User: A lone arginine stands out on a helix in this largely nonpolar site. The target is a peptidoglycan-binding domain-containing protein from Deinococcus, possibly just one domain of it.

Target sequence: MPFGRTLKLQDNRLNGPDVLAVQNRLIALMLPARPGQGDGWYGPVTTQTVRVFQRANGLPVTGMVDRVTWERLFSAAAQPFDAPTVP

Starting nanobody: QVQLVESGGGSVQAGGSLRLSCAASGSISSFKIIGWYRQAPGKQRELVAAISSGGSTRYADFVKGRFTISRDNAKNTVYLQMNSLKPEDTAVYYCKALKLDSRNPDAPYQYWGQGTQVTVSS

Predicted structure:
């Protein structure tokens, strides 16, 4: 799936197959592995998870999936990252 | 300053095993994540396996249970045990480490080794 638009948190939350693909790819890069899949809606949890991914991959930590973040995220060389801990 | 040195590569027949080592000049307990990547001629570098400081592991889909990443903090070394090797595993294997910078946590340090060749003959 090619990059089609910048994904970000907004009042009318973005949804679609591109958001779902991002969420599932992020889950695939988490340490430890987590069960489940994305819901297809770009919310605050997705925003924070993108920030963690960006930090681990040396990208600007914006919480938005621009073209550079998209291309890195779907690269086979993407750097895995620690999943947030749950209390 | 951290240096990573890979070793243990070589030539092996299909179905064979190799154990790669990645020795660090500093303590590996300070790295957030350490991983193995590989690059075959004409292909992009790809993740093989990663291990976190807490011991959690992640493997690329093509590994299919054949490889195991592990760490030995006392020896400052990370290992990749490769079993059931196939010709398509032929590549240069690189060790990579990610370290957080406490002064600038949004710009972590990334360290790469120079690579070790693995060649698997049919």
């Amino acid at each position: 799936m090619p990059f089609g638009r910048t994904l970000k948190l907004q009042d009318n939350r973005l949804n679609g197959p591109d958001v779902l693909a991002v969420q599932n790819r992020l889950i695939a890069l988490m340490l430890p592995a987590r069960p489940g899949q994305g819901d297809g809606w770009y919310g605050p949890v997705t925003t924070q998870t993108v920030r963690v991914f960006q930090r681990a991959n040396g990208l600007p930590v914006t919480g938005m999936v621009d073209r550079v973040t998209w291309e890195r995220l779907f690269s086979a060389a993407a750097q895995p990252f620690d999943a947030p801990t749950v209390p | 300053q951290v240096q990573l040195v890979e070793s243990g590569g070589g030539s092996v027949q299909a179905g064979g095993s190799l154990r790669l080592s990645c020795a660090a000049s500093g303590s590996i307990s300070s790295f957030k994540i350490i991983g193995w990547y590989r690059q075959a001629p004409g292909k992009q570098r790809e993740l093989v396996a990663a291990i976190s400081s807490g011991g959690s592991t992640r493997y690329a889909d093509f590994v299919k249970g054949r490889f195991t990443i592990s760490r030995d903090n006392a020896k400052n070394t990370v290992y990749l045990q490769m079993n059931s090797l196939k010709p398509e595993d032929t590549a240069v294997y690189y060790c990579k480490a990610l370290k957080l910078d406490s002064r600038n946590p949004d710009a972590p340090y990334q360290y790469w080794g120079q690579g070790t060749q693995v060649t698997v003959s049919s």

How do they meet?

Reply: All structures and binding outcomes here are computed predictions, not measurements. Numbering is sequential along each chain, without an antibody scheme.

The arginine is the target's Arg55, which forms a salt bridge with Asp106 in the binder's CDR3. CDR2 lies against the target's loop around Leu31. The target's loop from Ala76 to Asp82 meets the nanobody's framework, CDR1 and CDR3. Each mutation changes the binder and is compared with the baseline, the best design so far.

User: What does K32R do in CDR1?

Reply: The mutant is predicted to bind more tightly and becomes the baseline. Lys32 rests against the target's Asp82 and forms a salt bridge, which Arg32 keeps. Arginine's broad charged group may suit that carboxylate better. Elsewhere, the binder's Ser52 gains contact with the target's Leu31, and its Arg58 adds hydrogen bonds to the backbone of the target's Ile27 and Met30.

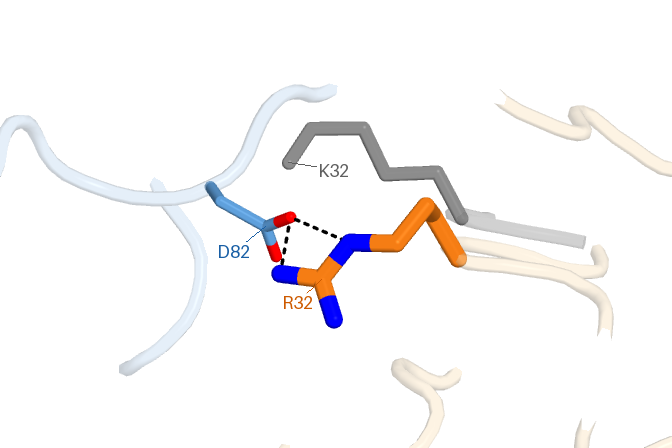
K32R beside the target's Asp82, with the old side chain gray, the new one orange and target residues blue. Throughout, dashed lines are the polar contacts of just the one model drawn; the text follows the consensus of the predictions, so the two can differ.

User: And S56T in CDR2?

Reply: It is predicted to bind much more weakly, so Ser56 stays. The serine sits against the target's Leu31 and Pro32, whereas the mutant has no reliable placement on the target. Threonine keeps the hydroxyl but adds a methyl branch, perhaps more than this spot can hold.

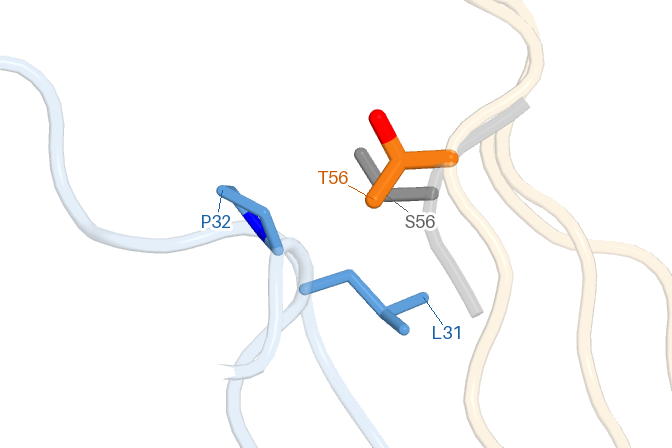
S56T near the target's Leu31 and Pro32.

User: What about R58S in CDR2 with P108V in CDR3?

Reply: Predicted binding is far weaker, and neither is kept. Arg58 hydrogen-bonds to the backbone of the target's Ile27, Ala28 and Met30 and lies against Leu31 and its neighbours, while the binder's Pro108 touches the target's Arg55. No dependable complex emerges. Serine may leave too little surface, or valine may loosen CDR3, but the effects cannot be separated.

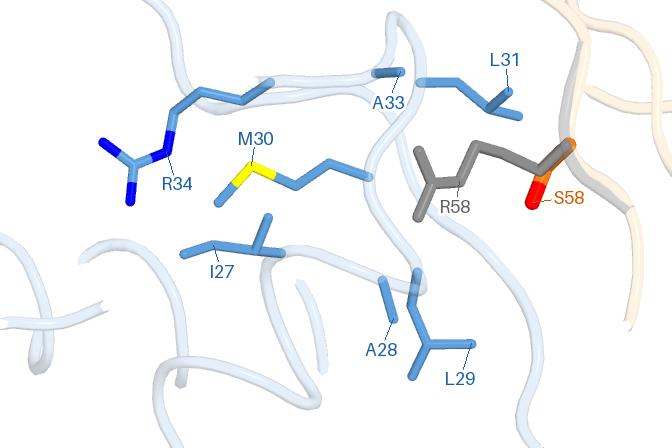
R58S, overlaid on the baseline pose, near the target's Ile27 to Leu31, Ala33 and Arg34.

User: How does I33Y in CDR1 fare with K96A in CDR3?

Reply: This pair is predicted to bind much more weakly and is dropped. Ile33 makes nonpolar contact with the target's Leu31 and Phe81, and Lys96 hydrogen-bonds to the target's Gln79. The mutant's position is uncertain. Tyrosine could crowd the nonpolar patch and alanine cannot make the side-chain hydrogen bond, so either could be responsible.

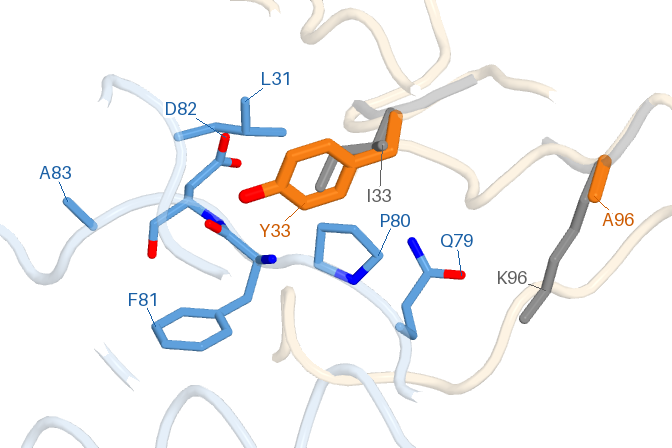
I33Y and K96A, overlaid on the baseline pose, near the target's Leu31 and Gln79 to Ala83.

User: What happens with K96L alone?

Reply: The prediction is much weaker binding, with no settled arrangement, so Lys96 remains. Leucine offers hydrocarbon but nothing to donate to the amide of the target's Gln79. Losing that polar partnership is a plausible cause.

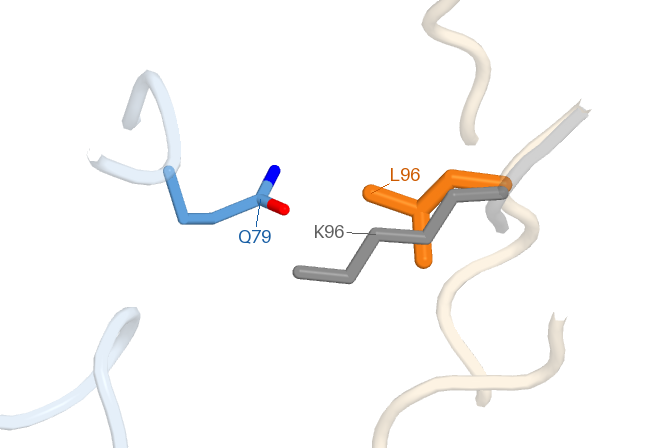
K96L, overlaid on the baseline pose, beside the target's Gln79.

User: And T57I in CDR2 together with D106Y in CDR3?

Reply: The mutant is predicted to bind far more weakly and is set aside. Thr57 only grazes the target's Leu31, but Asp106 pairs with the target's Arg55 and touches Val61. The new side chains have no trustworthy contacts to inspect. Losing the negative charge is the likelier problem, though this pair does not isolate it.

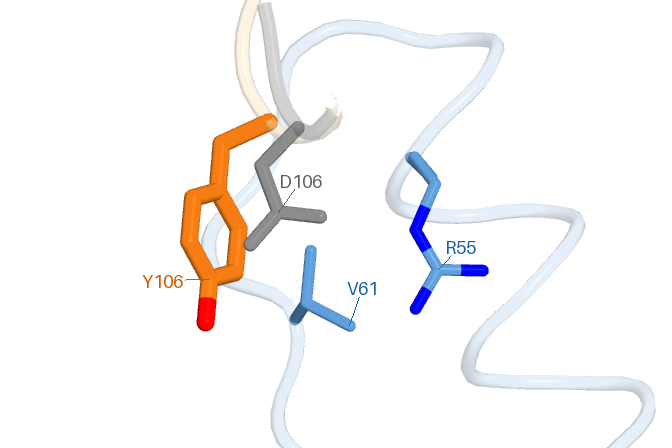
D106Y, overlaid on the baseline pose, near the target's Arg55 and Val61.

User: How about S52V and S56A, both in CDR2?

Reply: Together they are predicted to bind much more weakly, so both serines stay. Each touches the target's Leu31, and Ser56 also meets Pro32. Nonpolar replacements might seem suitable there, yet the mutant finds no convincing fit. The hydroxyls may help shape CDR2, or valine may be too bulky; the contacts do not decide it.

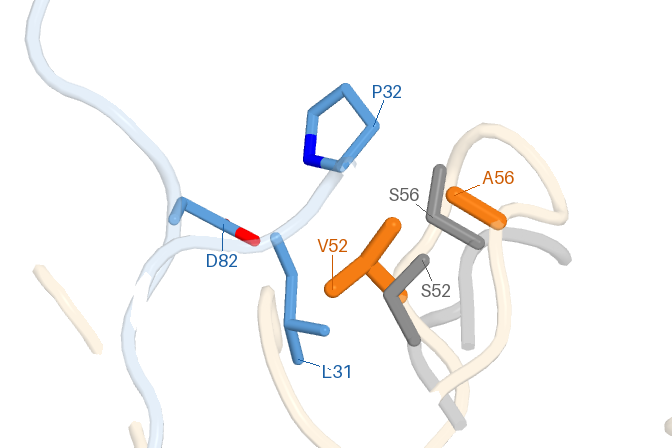
S52V and S56A near the target's Leu31, Pro32 and Asp82.

User: What does R58P do alongside K96R?

Reply: Binding is predicted to be far weaker, and the baseline stands. No clear binding geometry remains. Proline cannot reproduce Arg58's hydrogen bonds to the target's backbone and may distort the binder's strand. Arginine keeps Lys96's charge but presents a different shape to the target's Gln79. Either mutation could account for the result.

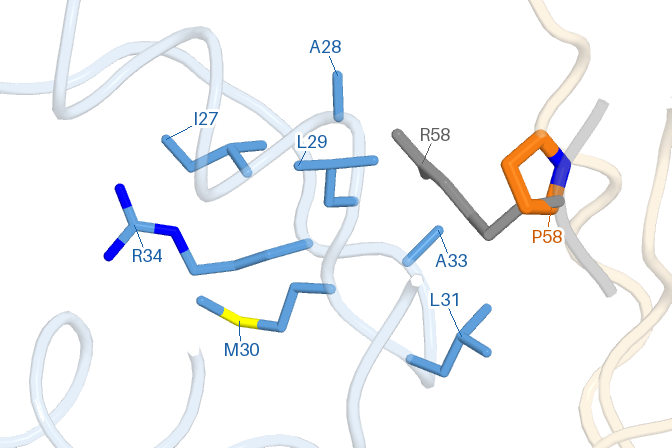
R58P near the target's Ile27 to Leu31, Ala33 and Arg34.

User: And D106Q by itself?

Reply: It is predicted to bind much more weakly, so Asp106 is retained. The aspartate meets the target's Arg55 and Val61, while the glutamine mutant cannot be placed with any certainty. Glutamine is polar but neutral and longer, which suggests that polarity alone cannot replace the salt bridge.

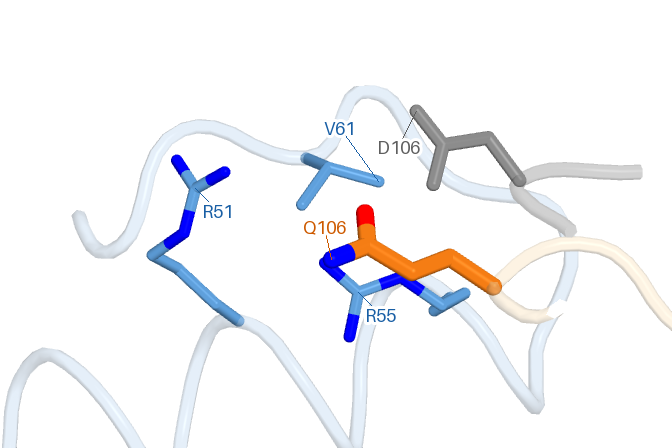
D106Q, overlaid on the baseline pose, near the target's Arg51, Arg55 and Val61.

User: What about P108F with Q110T, both in CDR3?

Reply: Much weaker binding is predicted, and neither carries forward. Pro108 leans on the target's Arg55 and Gln110 brushes the target's Ala56, but the mutant's contacts are unresolved. Both mutants that replace Pro108 fare poorly, consistent with proline shaping the loop, although each carries another mutation.

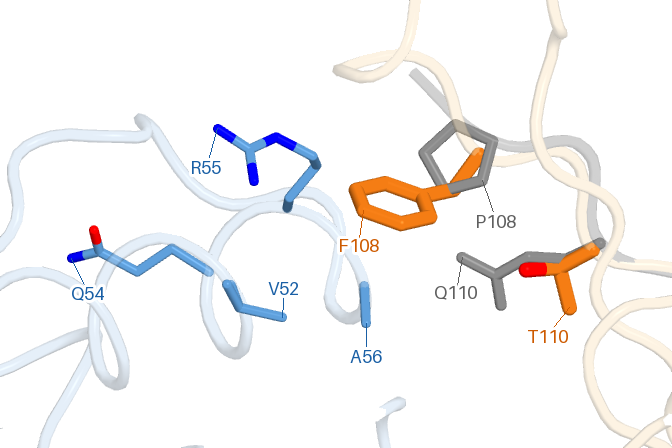
P108F and Q110T, overlaid on the baseline pose, near the target's Val52, Gln54, Arg55 and Ala56.

User: How does R32Y compare?

Reply: It is predicted to bind more weakly, so Arg32 stays. Tyr32 rests on the target's Asp82 and hydrogen-bonds to its backbone, but the salt bridge is gone. So are the contacts that the binder's Ser52 and Arg58 gain with K32R. A positive charge appears to suit this position better than an aromatic ring.

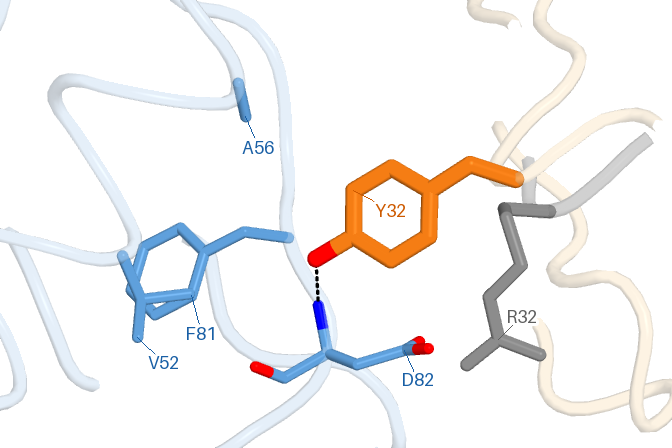
R32Y near the target's Val52, Ala56, Phe81 and Asp82.

User: And L100Y in CDR3?

Reply: This mutant is predicted to bind much more tightly and becomes the baseline. Leu100 makes no consistent contact with the target, whereas Tyr100 lies against the target's Arg55. An aromatic ring can cover an arginine's long side chain and attract its positive charge. It probably helps by adding contact while leaving the existing salt bridge intact.

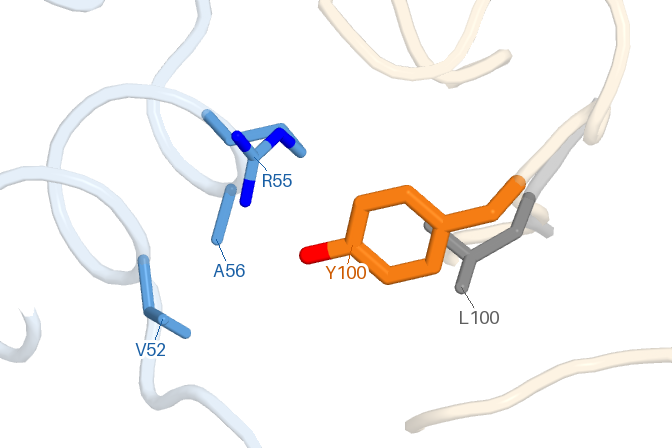
L100Y near the target's Val52, Arg55 and Ala56.

User: What do R58L and Q110N do together?

Reply: The pair is predicted to bind more tightly, and both join the baseline. Leu58 gives up arginine's hydrogen bonds to the target's backbone and nestles against the target's Leu29, Leu31 and Pro80. Gln110 skims the target's Ala56, Asn57 and Gly58, while Asn110 skims Gln79 instead. The binder's Tyr100 now also reaches the target's Ala56, and its Pro108 loses contact with Arg55.

Those backbone hydrogen bonds thus appear dispensable. Leucine may fill the nonpolar patch in a way serine and proline cannot, but neither mutation is tested alone, so neither can take the credit.

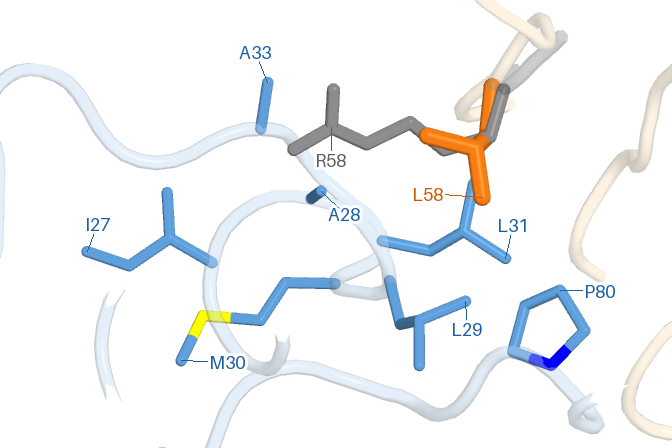
R58L near the target's Ile27 to Leu31, Ala33 and Pro80.

User: What about D106F?

Reply: It is predicted to bind far more weakly and is discarded. Asp106's contacts with the target's Arg55 and Val61 give way to an ill-defined complex. Although a ring at binder position 100 suits Arg55, phenylalanine here removes the opposing charge, as tyrosine and glutamine do, and that probably matters more.

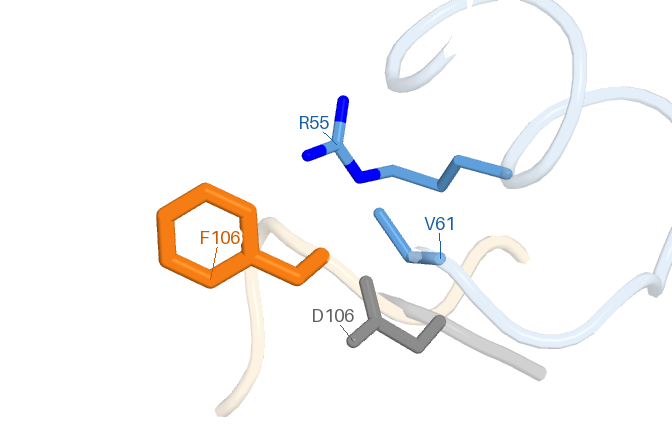
D106F near the target's Arg55 and Val61.

User: And K96I?

Reply: Predicted binding is much weaker, so the baseline keeps Lys96. Isoleucine's branched, nonpolar side chain cannot supply lysine's hydrogen bond to the target's Gln79, and the mutant has no well-defined docking position. The explanation may be the same as for leucine.

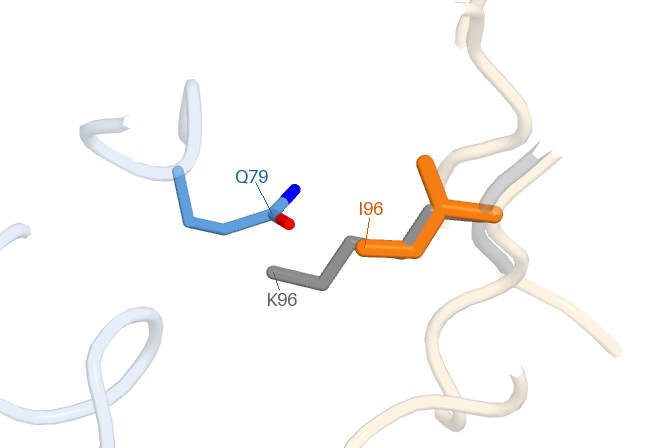
K96I, overlaid on the baseline pose, beside the target's Gln79.

User: How does K96Y fare?

Reply: The mutant is predicted to bind much more weakly and is not adopted. Tyrosine can donate a hydrogen bond, yet no credible complex appears in which it replaces lysine's bond to the target's Gln79. Taken with the other replacements, this suggests that lysine's slim, flexible shape and charged tip matter together.

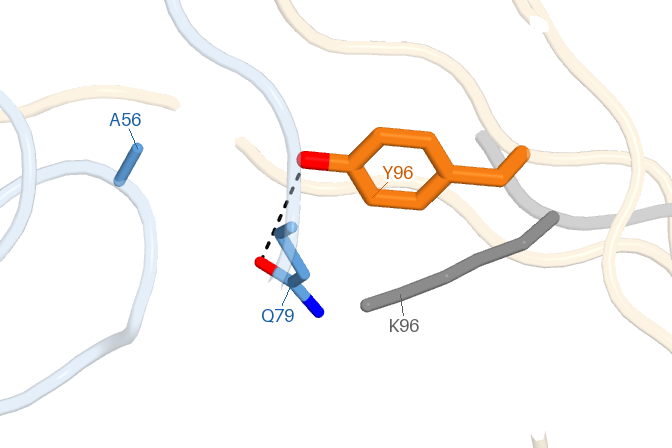
K96Y near the target's Ala56 and Gln79.

User: Which design comes out best overall?

Reply: The one carrying K32R, R58L, L100Y and Q110N. It is predicted to bind much more tightly than the starting nanobody, with a confidently modelled interface.

Final sequence: QVQLVESGGGSVQAGGSLRLSCAASGSISSFRIIGWYRQAPGKQRELVAAISSGGSTLYADFVKGRFTISRDNAKNTVYLQMNSLKPEDTAVYYCKALKYDSRNPDAPYNYWGQGTQVTVSS

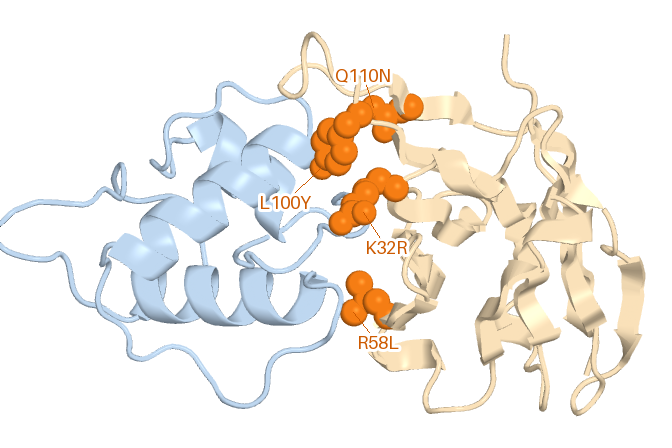
The whole final complex, with the target pale blue, the binder pale orange and side chains that differ from the start as orange spheres.

User: So what does this target want from a binder?

Reply: The predictions favor complementary charges around a nonpolar patch. The target's Arg55 suits an acidic residue, the binder's Asp106, with an aromatic Tyr100 alongside. The target's Asp82 suits a positive residue at binder position 32, preferably arginine, and its Gln79 suits the binder's Lys96.

The target's Leu29, Leu31, Pro80 and Phe81 form the patch, covered by the binder's nonpolar Ile33 and Leu58, with small serines at 52 and 56 nearby. The binder's framework residues Tyr37, Glu46 and Leu47 hold the target's stretch from Ala76 to Pro80, though no mutant tests them.

The predictions argue against neutral residues at binder positions 32 and 106, nonpolar or aromatic replacements for Lys96, and branching at 56. Replacing Ile33, Ser52 or Pro108 also looks risky, but that evidence comes only from paired mutations.